A lone histidine, set just past the end of a lysine-rich helix, marked the site on a DUF2642 domain-containing protein from Beijerinckiaceae against which a series of antibody Fv variants was ranked. All structures and effects on binding described here were predicted by a model, and none was measured at the bench.

Target sequence: MSDKDAVMKGLLEKLVSKAKNAHRDTKITTIAGATQIISGHSVQDQEIDIGEVSISWTDGTRTFLIPYSSIDHILMV

Starting Fv: VH: QVQLVQSGAEVKKPGASVKVSCKAFGYTFTDHPMHWVRQAPGQGLEWVGWINPENGNTRYAQKFQGRVTMTRDTSISTAYMELSRLRSDDTAVYYCAREFDEEEEEEYSWGQGTMVTVSS VL: DIQMTQSPSSVSASVGDRVTIACQASQYVIMQLNWYQQRPGKAPQLLIYAADNLLSGVPSRFSGSGSGTDFTLTINSLQPEDFATYYCQQNWKTPLTFGGGTKLEIK

Predicted complex (target, then binder):
């Protein structure tokens, strides 16, 4: 885990936690320009895993995995 | 201003059922999940489950699955918890609590609690 | 299910002391950890959410810290009104689970 990965992990932990408590979504935009949404409303059902080098979750049918190195920015929306 | 008012104390025999009500005042009832938490005398807190009042969806702790039913009546802003096949170890104070929302801290509230005593 | 282990189960301290209460989760809960205060005969009251965020009106002598599995509630300069039982609760995955409680007794 690089220092940059450790920083992104910490930012995600804080933002996802705040988004859940505010019932708002977390929007992840990749360097390639793709966007993904982690819902702030049923966070428990999404099996969110903020790992050492990537974040993953599910919408019940698909599993998403985004390496921190692919993330351009994150927002609470 | 925000208030959750629960039904009164109940005394039940083993094998019976109890239905506790929780009426919401001062906020939009359907906008926030309602949690149910119990506390046996002299013991800690135990989560029973929650209900989304908008659509009626529920999630229960596994130990209560099959014995608990949570419902609501949106026309009177009231949530209900019914526990069946009561045992003496179901004796507890049962609380309703609105889910916390950091953007609406002032609307966060717990009910006053409902004592349910199960004795033979 | 995520088990929450809270320690100590009770503590006796004097006015002005610093008290630290620990809470450990059996699985990662990121920062989704709440602290409640419960006075005798009353419903619990939320003090801290998301590990380190104080609710409005909570005295600044209360603080929370931690992430992942290890969390701490600290009360600096203990006051007589802080006599209560304190509970941690993980708010990450259902079933939402509480620690066993810490009863704080003022000498």
């Amino acid at each position: 885990m690089s220092d940059k990965d450790a920083v992104m992990k910490g930012l995600l932990e804080k933002l996802v936690s705040k988004a859940k408590n505010a019932h708002r979504d977390t929007k992840i935009t990749t360097i390639a320009g793709a966007t993904q949404i982690i819902s702030g409303h049923s966070v428990q059902d999404q099996e969110i895993d903020i790992g050492e080098v990537s974040i993953s979750w599910t919408d019940g049918t698909r599993t998403f995995l985004i390496p921190y190195s692919s993330i351009d920015h994150i927002l609470m929306v | 201003q925000v208030q959750l008012v629960q039904s009164g104390a109940e005394v039940k025999k083993p094998g019976a059922s109890v239905k506790v009500s929780c009426k919401a005042f001062g906020y939009t009832f359907t906008d926030h999940p309602m949690h149910w938490v119990r506390q046996a005398p002299g013991q800690g807190l135990e989560w029973v489950g929650w209900i989304n009042p908008e659509n009626g969806n529920t999630r229960y702790a596994q130990k209560f699955q099959g014995r608990v039913t949570m419902t609501r009546d949106t026309s009177i802003s009231t949530a209900y918890m019914e526990l069946s096949r009561l045992r003496s170890d179901d004796t507890a104070v049962y609380y309703c609590a609105r889910e916390f929302d950091e953007e609406e801290e002032e609307e966060y509230s717990w009910g006053q609690g409902t004592m349910v005593t199960v004795s033979s | 299910d995520i088990q929450m282990t809270q320690s100590p189960s009770s503590v006796s301290a004097s006015v002005g002391d610093r008290v630290t209460i620990a809470c450990q989760a059996s699985q990662y809960v990121i920062m989704q950890l709440n602290w409640y205060q419960q006075r005798p005969g009353k419903a619990p009251q939320l003090l801290i959410y998301a590990a380190d965020n104080l609710l409005s009106g909570v005295p600044s002598r209360f603080s929370g810290s931690g992430s992942g599995t290890d969390f701490t509630l600290t009360i600096n300069s203990l006051q007589p009104e802080d006599f209560a039982t304190y509970y941690c609760q993980q708010n990450w995955k259902t079933p939402l689970t509480f620690g066993g409680g810490t009863k704080l007794e003022i000498k």

Numbering runs sequentially along each chain, without an antibody scheme. Binder residues are marked VH or VL, and unmarked residues belong to the target.

In the starting complex, CDR-H3 met the histidine, H23, along with K18, N21, A22 and R24. The VL domain lay along the helix from E13 to N21 and reached I48 and I50 in a neighboring loop. Each round was compared with the reference, the best design up to that point, which was initially the starting Fv.

## Round 1: VH 101 and VL 96

VH D101V with VL L96Q was computed to be neutral. The valine, in CDR-H3, rested against A22 and H23 as the aspartate had, suggesting that this contact needed no negative charge. VL 96, in CDR-L3, had no lasting contact with the target in either form.

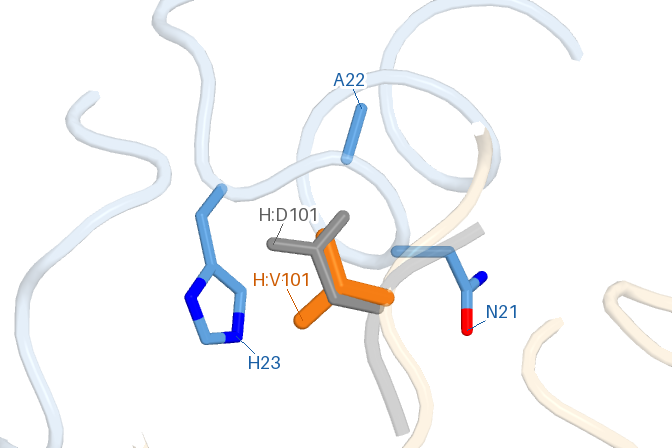
VH D101V beside N21, A22 and H23, with the old side chain in gray, the new one in orange and target residues in blue. Here and below, any dashes link polar atoms that lie close in one sampled model; a bond that most other predictions lack is treated as absent in the text.

## Round 2: VH 101 and 102

The pair VH D101A and VH E102L was computed to be unfavorable. In the reference, VH E102 formed a salt bridge with K18 and a main-chain hydrogen bond with N21. Leucine could not supply the charge, but the variant was not placed on the target with confidence, so the cause and each substitution's share remained uncertain.

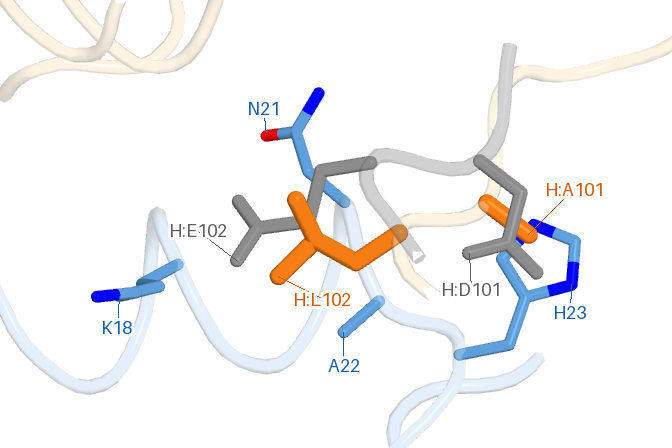
VH E102L and VH D101A with target residues K18, N21, A22 and H23.

## Round 3: VH 59 and 101

Combining VH R59K with VH D101S made no appreciable computed difference. The small serine only grazed N21, A22 and H23, while the lysine in CDR-H2 gave up the arginine's faint contact with D45. Looser packing at VH 101 was apparently tolerated.

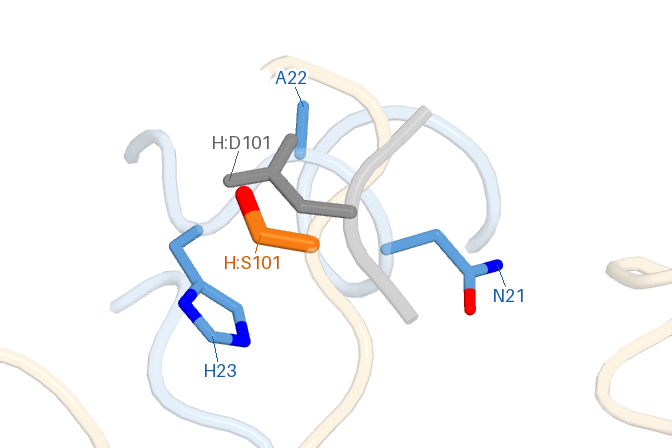
VH D101S beside target residues N21, A22 and H23.

## Round 4: VH 101 and VL 93

VH D101Y and VL K93R together were computed to be neutral. Tyrosine kept the packing against A22 and H23. In CDR-L3, arginine lay against E47 and hydrogen-bonded to the backbone of I48, both of which lysine had merely brushed, and the VL T94 backbone bonded to D45. Losses may have offset these gains, since VH E102 no longer paired with K18 and VH E103 came away from A22.

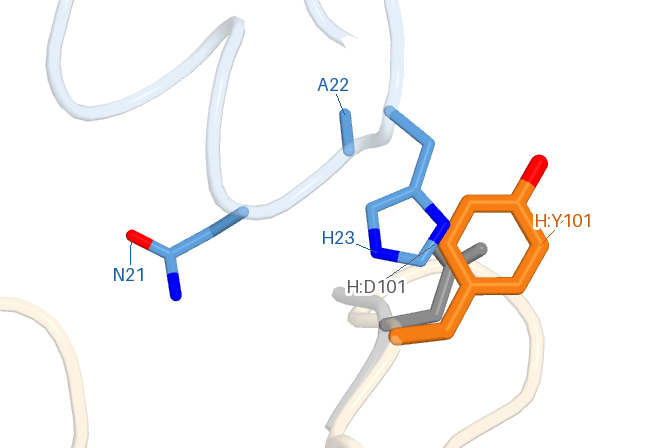
VH D101Y near target residues N21, A22 and H23.

## Round 5: VH 101 and 102

The computed effect of VH D101N with VH E102R was neutral. Asparagine gained a hydrogen bond to H23 but stopped packing against A22. Arginine forfeited the salt bridge with K18 while keeping the main-chain bond to N21 and the contact with A22. Either that salt bridge mattered little or gains such as the asparagine's bond made up for it.

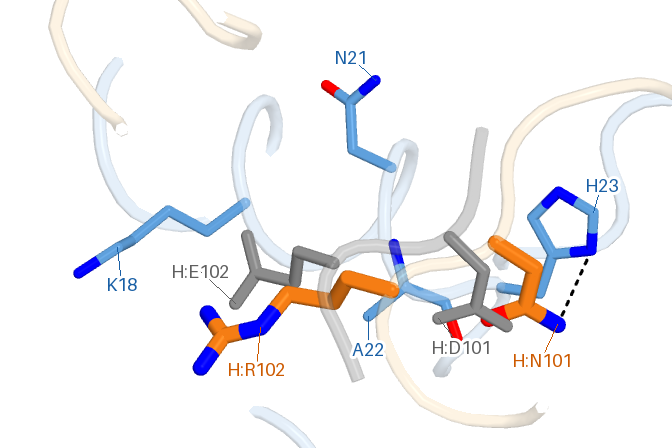
VH E102R and VH D101N with target residues K18, N21, A22 and H23.

## Round 6: VL 28

On its own, VL Y28R was computed to be neutral. The CDR-L1 tyrosine had skimmed K9 and E13. Arginine formed a salt bridge with E13 but also brought its positive charge close to K9, so attraction and repulsion may have cancelled. Elsewhere, VH W50 met Q44 and VL W92 lost its packing against K20.

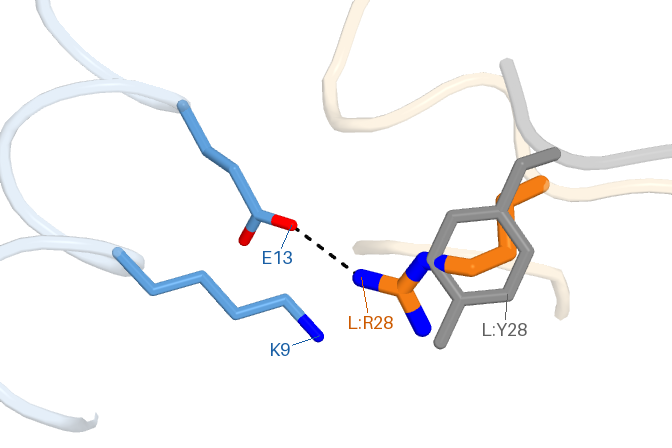
VL Y28R with target residues K9 and E13.

## Round 7: VL 31

VL M31Q was computed to be neither favorable nor unfavorable. Methionine and glutamine, similar in length, both made only glancing contact from CDR-L1 with K14 and S17, and the amide found no hydrogen-bond partner on the target. The starting Fv remained the reference.

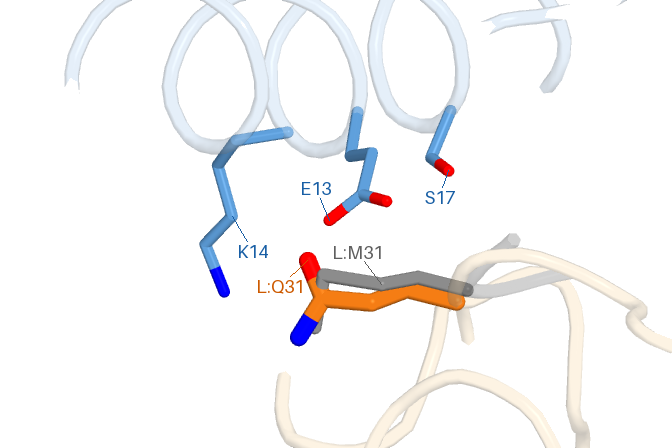
VL M31Q alongside target residues E13, K14 and S17.

## Round 8: VH 100 and 102

Introduced together, VH F100Y and VH E102I were computed to be unfavorable. The phenylalanine had lightly touched N21 and H23, while the glutamate had engaged K18, N21 and A22. No reliable placement emerged for the variant, leaving its contacts unknown. As in round 2, a hydrophobic side chain at VH 102 may have suited the polar helix end poorly, though neither round isolated it.

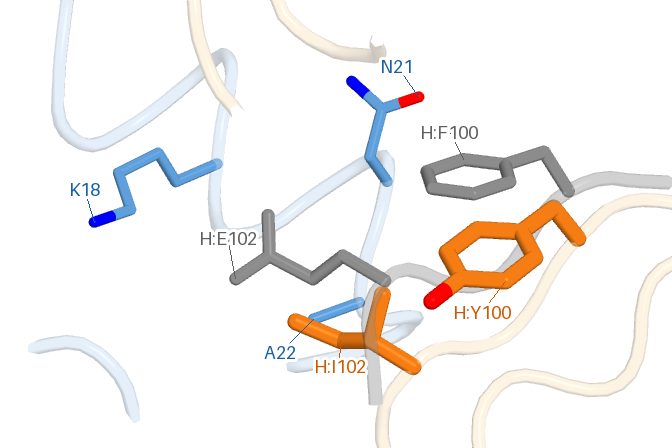
VH E102I and VH F100Y with target residues K18, N21 and A22.

## Round 9: VL 92 and 93

VL W92P with VL K93G was computed to be strongly unfavorable. The tryptophan had covered V16, K20 and I48, spanning helix and loop, whereas the lysine had scarcely reached the target. The variant could not be positioned with confidence. Losing the large ring plausibly removed important packing, and adjacent proline and glycine may also have reshaped CDR-L3.

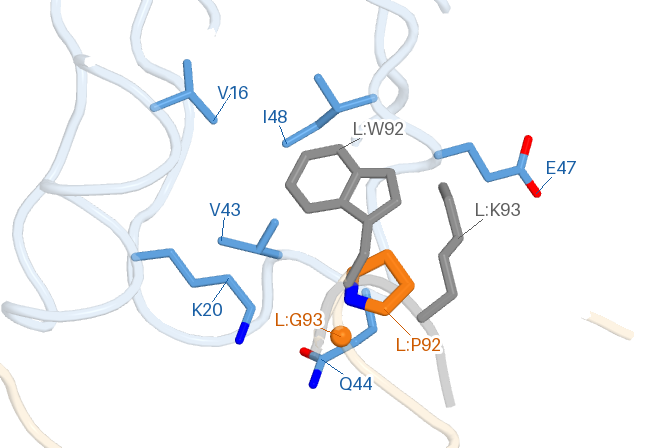
VL W92P and VL K93G, laid onto the reference pose, with target residues V16, K20, V43, Q44, E47 and I48.

## Round 10: VH 52 and 101

The combination of VH N52D and VH D101N was computed to be favorable and became the reference. Asparagine at VH 101 kept the packing against A22 and H23 and added hydrogen bonds to H23 and the A22 backbone, in keeping with an amide's ability to donate where a carboxylate only accepts. The new CDR-H2 aspartate just reached V43, where its predecessor had made no stable contact. The contacts pointed to VH D101N, but that substitution had been part of a neutral pair in round 5, so credit could not be assigned.

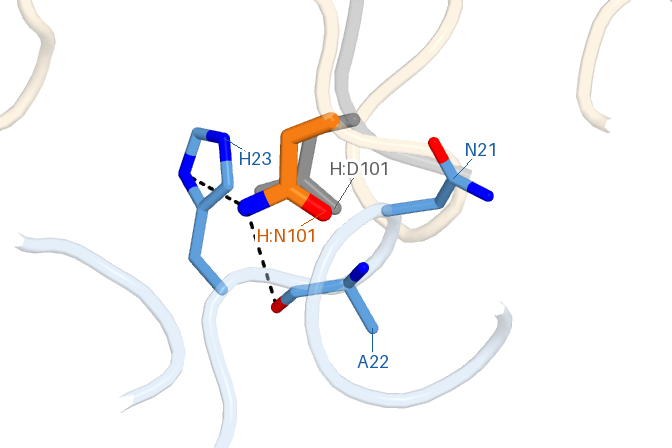
VH D101N beside target residues N21, A22 and H23.

## Round 11: VL 30 and 32

VL I30H and VL Q32H, both in CDR-L1, were jointly computed to be unfavorable. Histidine at VL 30 hydrogen-bonded to E13 but lost the isoleucine's hydrophobic contact with I50. Histidine at VL 32 lay against S17 and K20 without the glutamine's bond to N21, and VL W92 came away from V16 and K20. The new polar contact seemingly did not repay these losses.

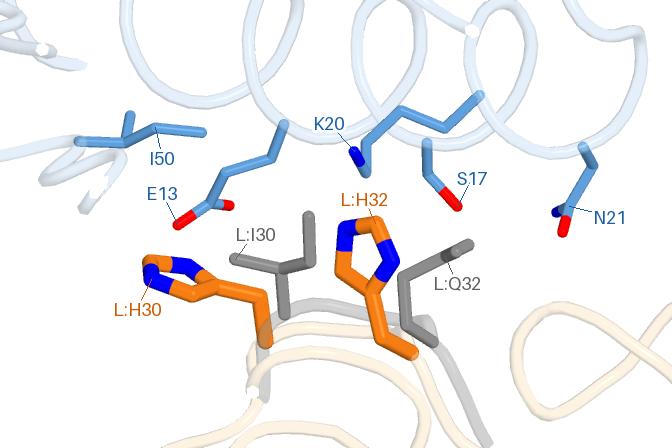
VL Q32H and VL I30H with target residues E13, S17, K20, N21 and I50.

## Round 12: VH 32 and VL 32

Pairing VH H32Y with VL Q32K was computed to be unfavorable. The CDR-H1 tyrosine pressed more closely on H23 than the histidine had, and the lysine retained the glutamine's contacts with S17 and N21 while adding one with K20. These gains did not explain the result, although placing one lysine against another may have carried an electrostatic cost.

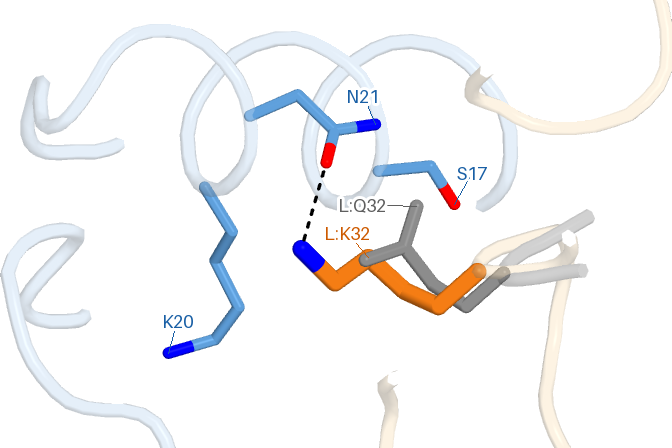
VL Q32K near target residues S17, K20 and N21.

## Round 13: VH 52 and 101

The computed effect of VH D52W with VH N101H was unfavorable. Despite its bulk, tryptophan only brushed V43, as aspartate had. Histidine preserved the asparagine's packing and its bond to the A22 backbone but lacked the bond to H23. Either that loss or the large, little-used ring at VH 52 could have been responsible.

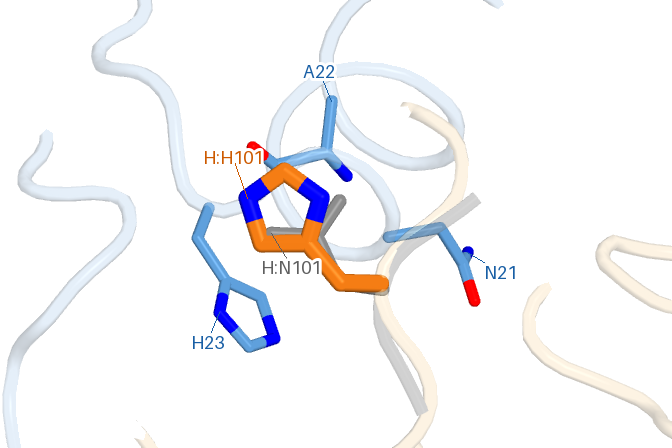
VH N101H beside target residues N21, A22 and H23.

## Round 14: VL 92

The single substitution VL W92Y was computed to be strongly favorable and entered the reference. Tryptophan's packing against V16, K20 and I48 gave way to a hydrogen bond from tyrosine to the I48 backbone. Elsewhere, VL N53 bonded to K18, VL N91 bonded to N21, and VL K93 formed a salt bridge with E47. The smaller, hydroxyl-tipped ring may have anchored the target loop while letting VL settle into a better polar fit.

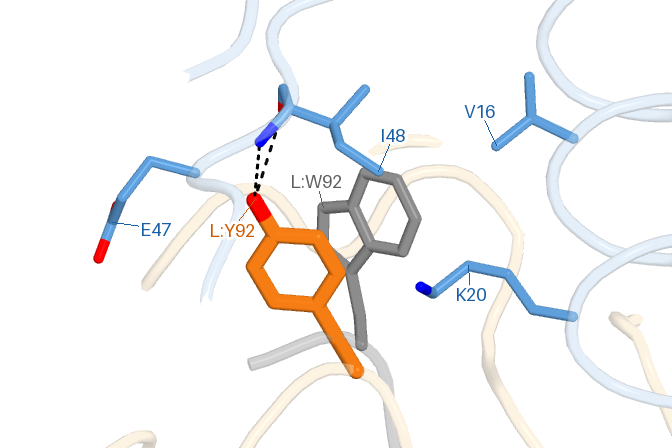
VL W92Y with target residues V16, K20, E47 and I48.

## Round 15: VL 32 and 92

VL Q32F with VL Y92H was computed to be unfavorable. Phenylalanine spread over V16, S17 and K20 but could not replace the glutamine's bond to N21. Histidine, shorter than tyrosine, touched I48 without bonding to its backbone. The links from VL N91 to N21 and from VL K93 to E47 also disappeared, and new bonds to K9 and K20 apparently did not compensate.

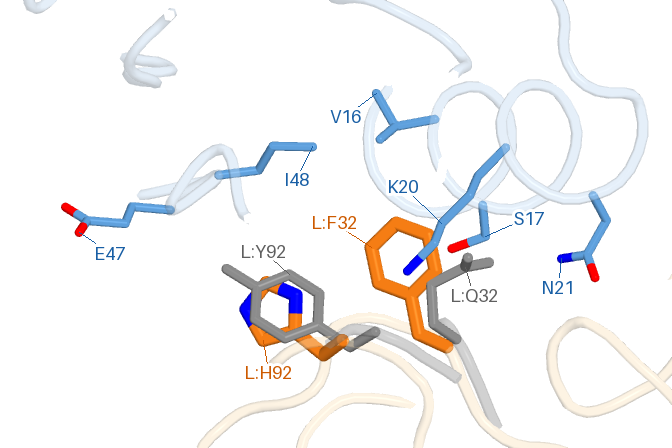
VL Q32F and VL Y92H with target residues V16, S17, K20, N21, E47 and I48.

## Round 16: VH 100 and 103

Together, VH F100S and VH E103D were computed to be unfavorable. Serine, like phenylalanine, made only marginal contact. The glutamate had lain against A22 and formed a salt bridge with R24, whereas aspartate, a methylene shorter, had no steady hold on the target. Bonds from VH N101 and VH E102 to the target backbone were lost too, despite VL gains at N21 and D45. Shorter reach or loss of the ring's support may have unsettled CDR-H3.

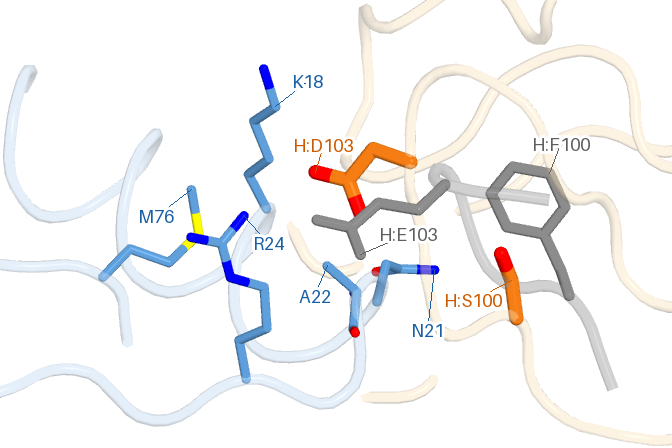
VH E103D and VH F100S with target residues K18, N21, A22, R24 and M76.

## Round 17: VH 102 and VL 93

VH E102S with VL K93R was computed to be favorable, and both were carried forward. Serine gave up the K18 salt bridge and the contact with A22, kept the main-chain bond to N21, and added a side-chain bond to the N21 backbone. Arginine paired with E47 as lysine had. Bonds from VH N101 to A22 and from VL N53 to K18 lapsed. A short hydroxyl side chain may have suited the helix end, but the two substitutions were not separated.

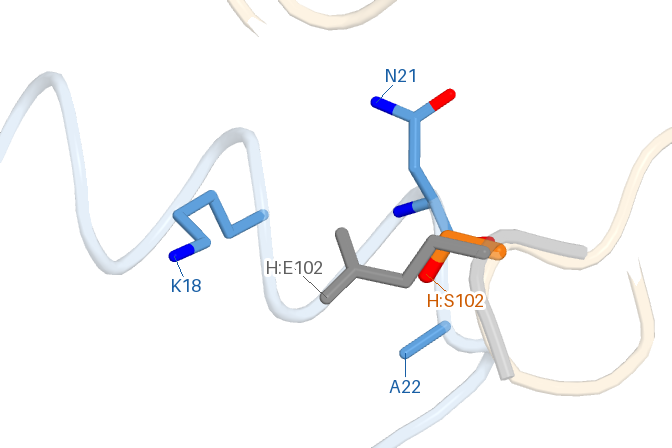
VH E102S beside target residues K18, N21 and A22.

## Round 18: VH 102 and VL 49

The pair VH S102L and VL Y49S was computed to be unfavorable. Leucine lay against K18, N21 and A22 and kept the main-chain bond, but had no hydroxyl to offer the N21 backbone. In the VL framework, serine fell short of N21, on which the tyrosine had rested. Both substitutions thus removed an interaction with N21, which may have outweighed the bonds that VH N101 regained.

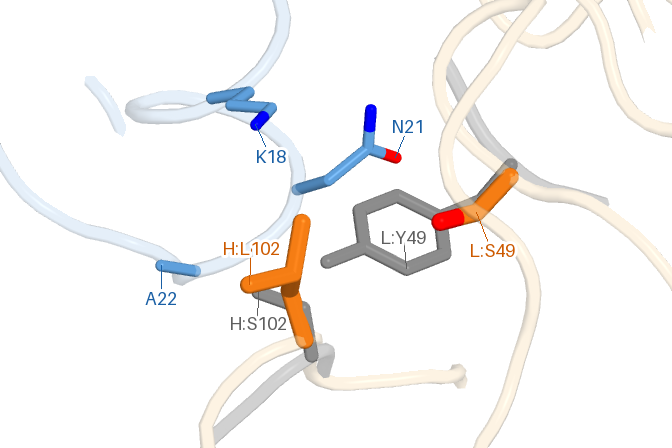
VH S102L and VL Y49S with target residues K18, N21 and A22.

## The resulting Fv

The best design was the reference set in round 17, carrying VH N52D, VH D101N, VH E102S, VL W92Y and VL K93R. Relative to the start, this set was computed to be strongly favorable, and the interface was predicted with confidence.

Final Fv: VH: QVQLVQSGAEVKKPGASVKVSCKAFGYTFTDHPMHWVRQAPGQGLEWVGWIDPENGNTRYAQKFQGRVTMTRDTSISTAYMELSRLRSDDTAVYYCAREFNSEEEEEYSWGQGTMVTVSS VL: DIQMTQSPSSVSASVGDRVTIACQASQYVIMQLNWYQQRPGKAPQLLIYAADNLLSGVPSRFSGSGSGTDFTLTINSLQPEDFATYYCQQNYRTPLTFGGGTKLEIK

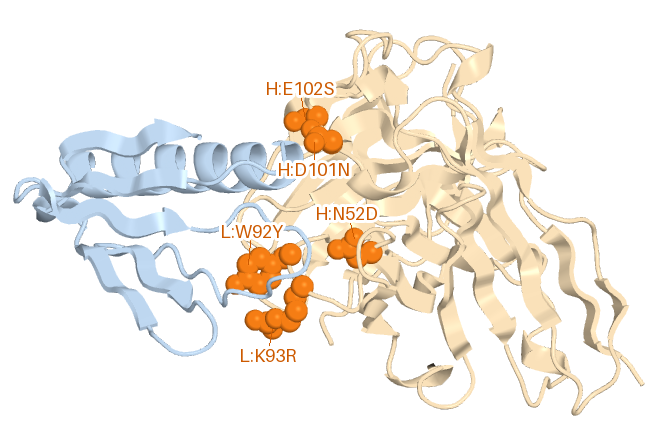
The whole final complex, with the target in pale blue, the binder in pale orange and side chains that differ from the start as orange spheres.

## What the target asked of a binder

The predictions favored side chains able to hydrogen-bond to the target's exposed backbone. The clearest case was tyrosine at VL 92, bonding to I48, the only gain traced to a single substitution. With less certainty, they favored compact polar residues at the helix end: serine at VH 102 against N21, and asparagine at the fairly tolerant VH 101 against A22 and H23. These had arrived with VL R93 and VH D52, respectively.

In the favored interface, N21 was further surrounded by the amides of VL Q32 and VL N91 and the ring of VL Y49. VH E99 and the VH F100 backbone held H23, while VL I30 and VH W50 supplied hydrophobic contact with I50 and V43. Salt bridges joined VH E103 to R24, VH R59 to D45, VL D52 to K14 and VL R93 to E47. Several of these positions were never varied, and the substitutions tried at VL 28 and VL 31 made little difference.

The predictions disfavored variants with leucine or isoleucine at VH 102, a shortened acid at VH 103, a ring or lysine at VL 32, or histidine at VL 92, and strongly disfavored proline and glycine at VL 92 and VL 93. All of these warnings came from paired substitutions. Overall, the modelled site tended to reward polar groups of suitable reach more than added bulk.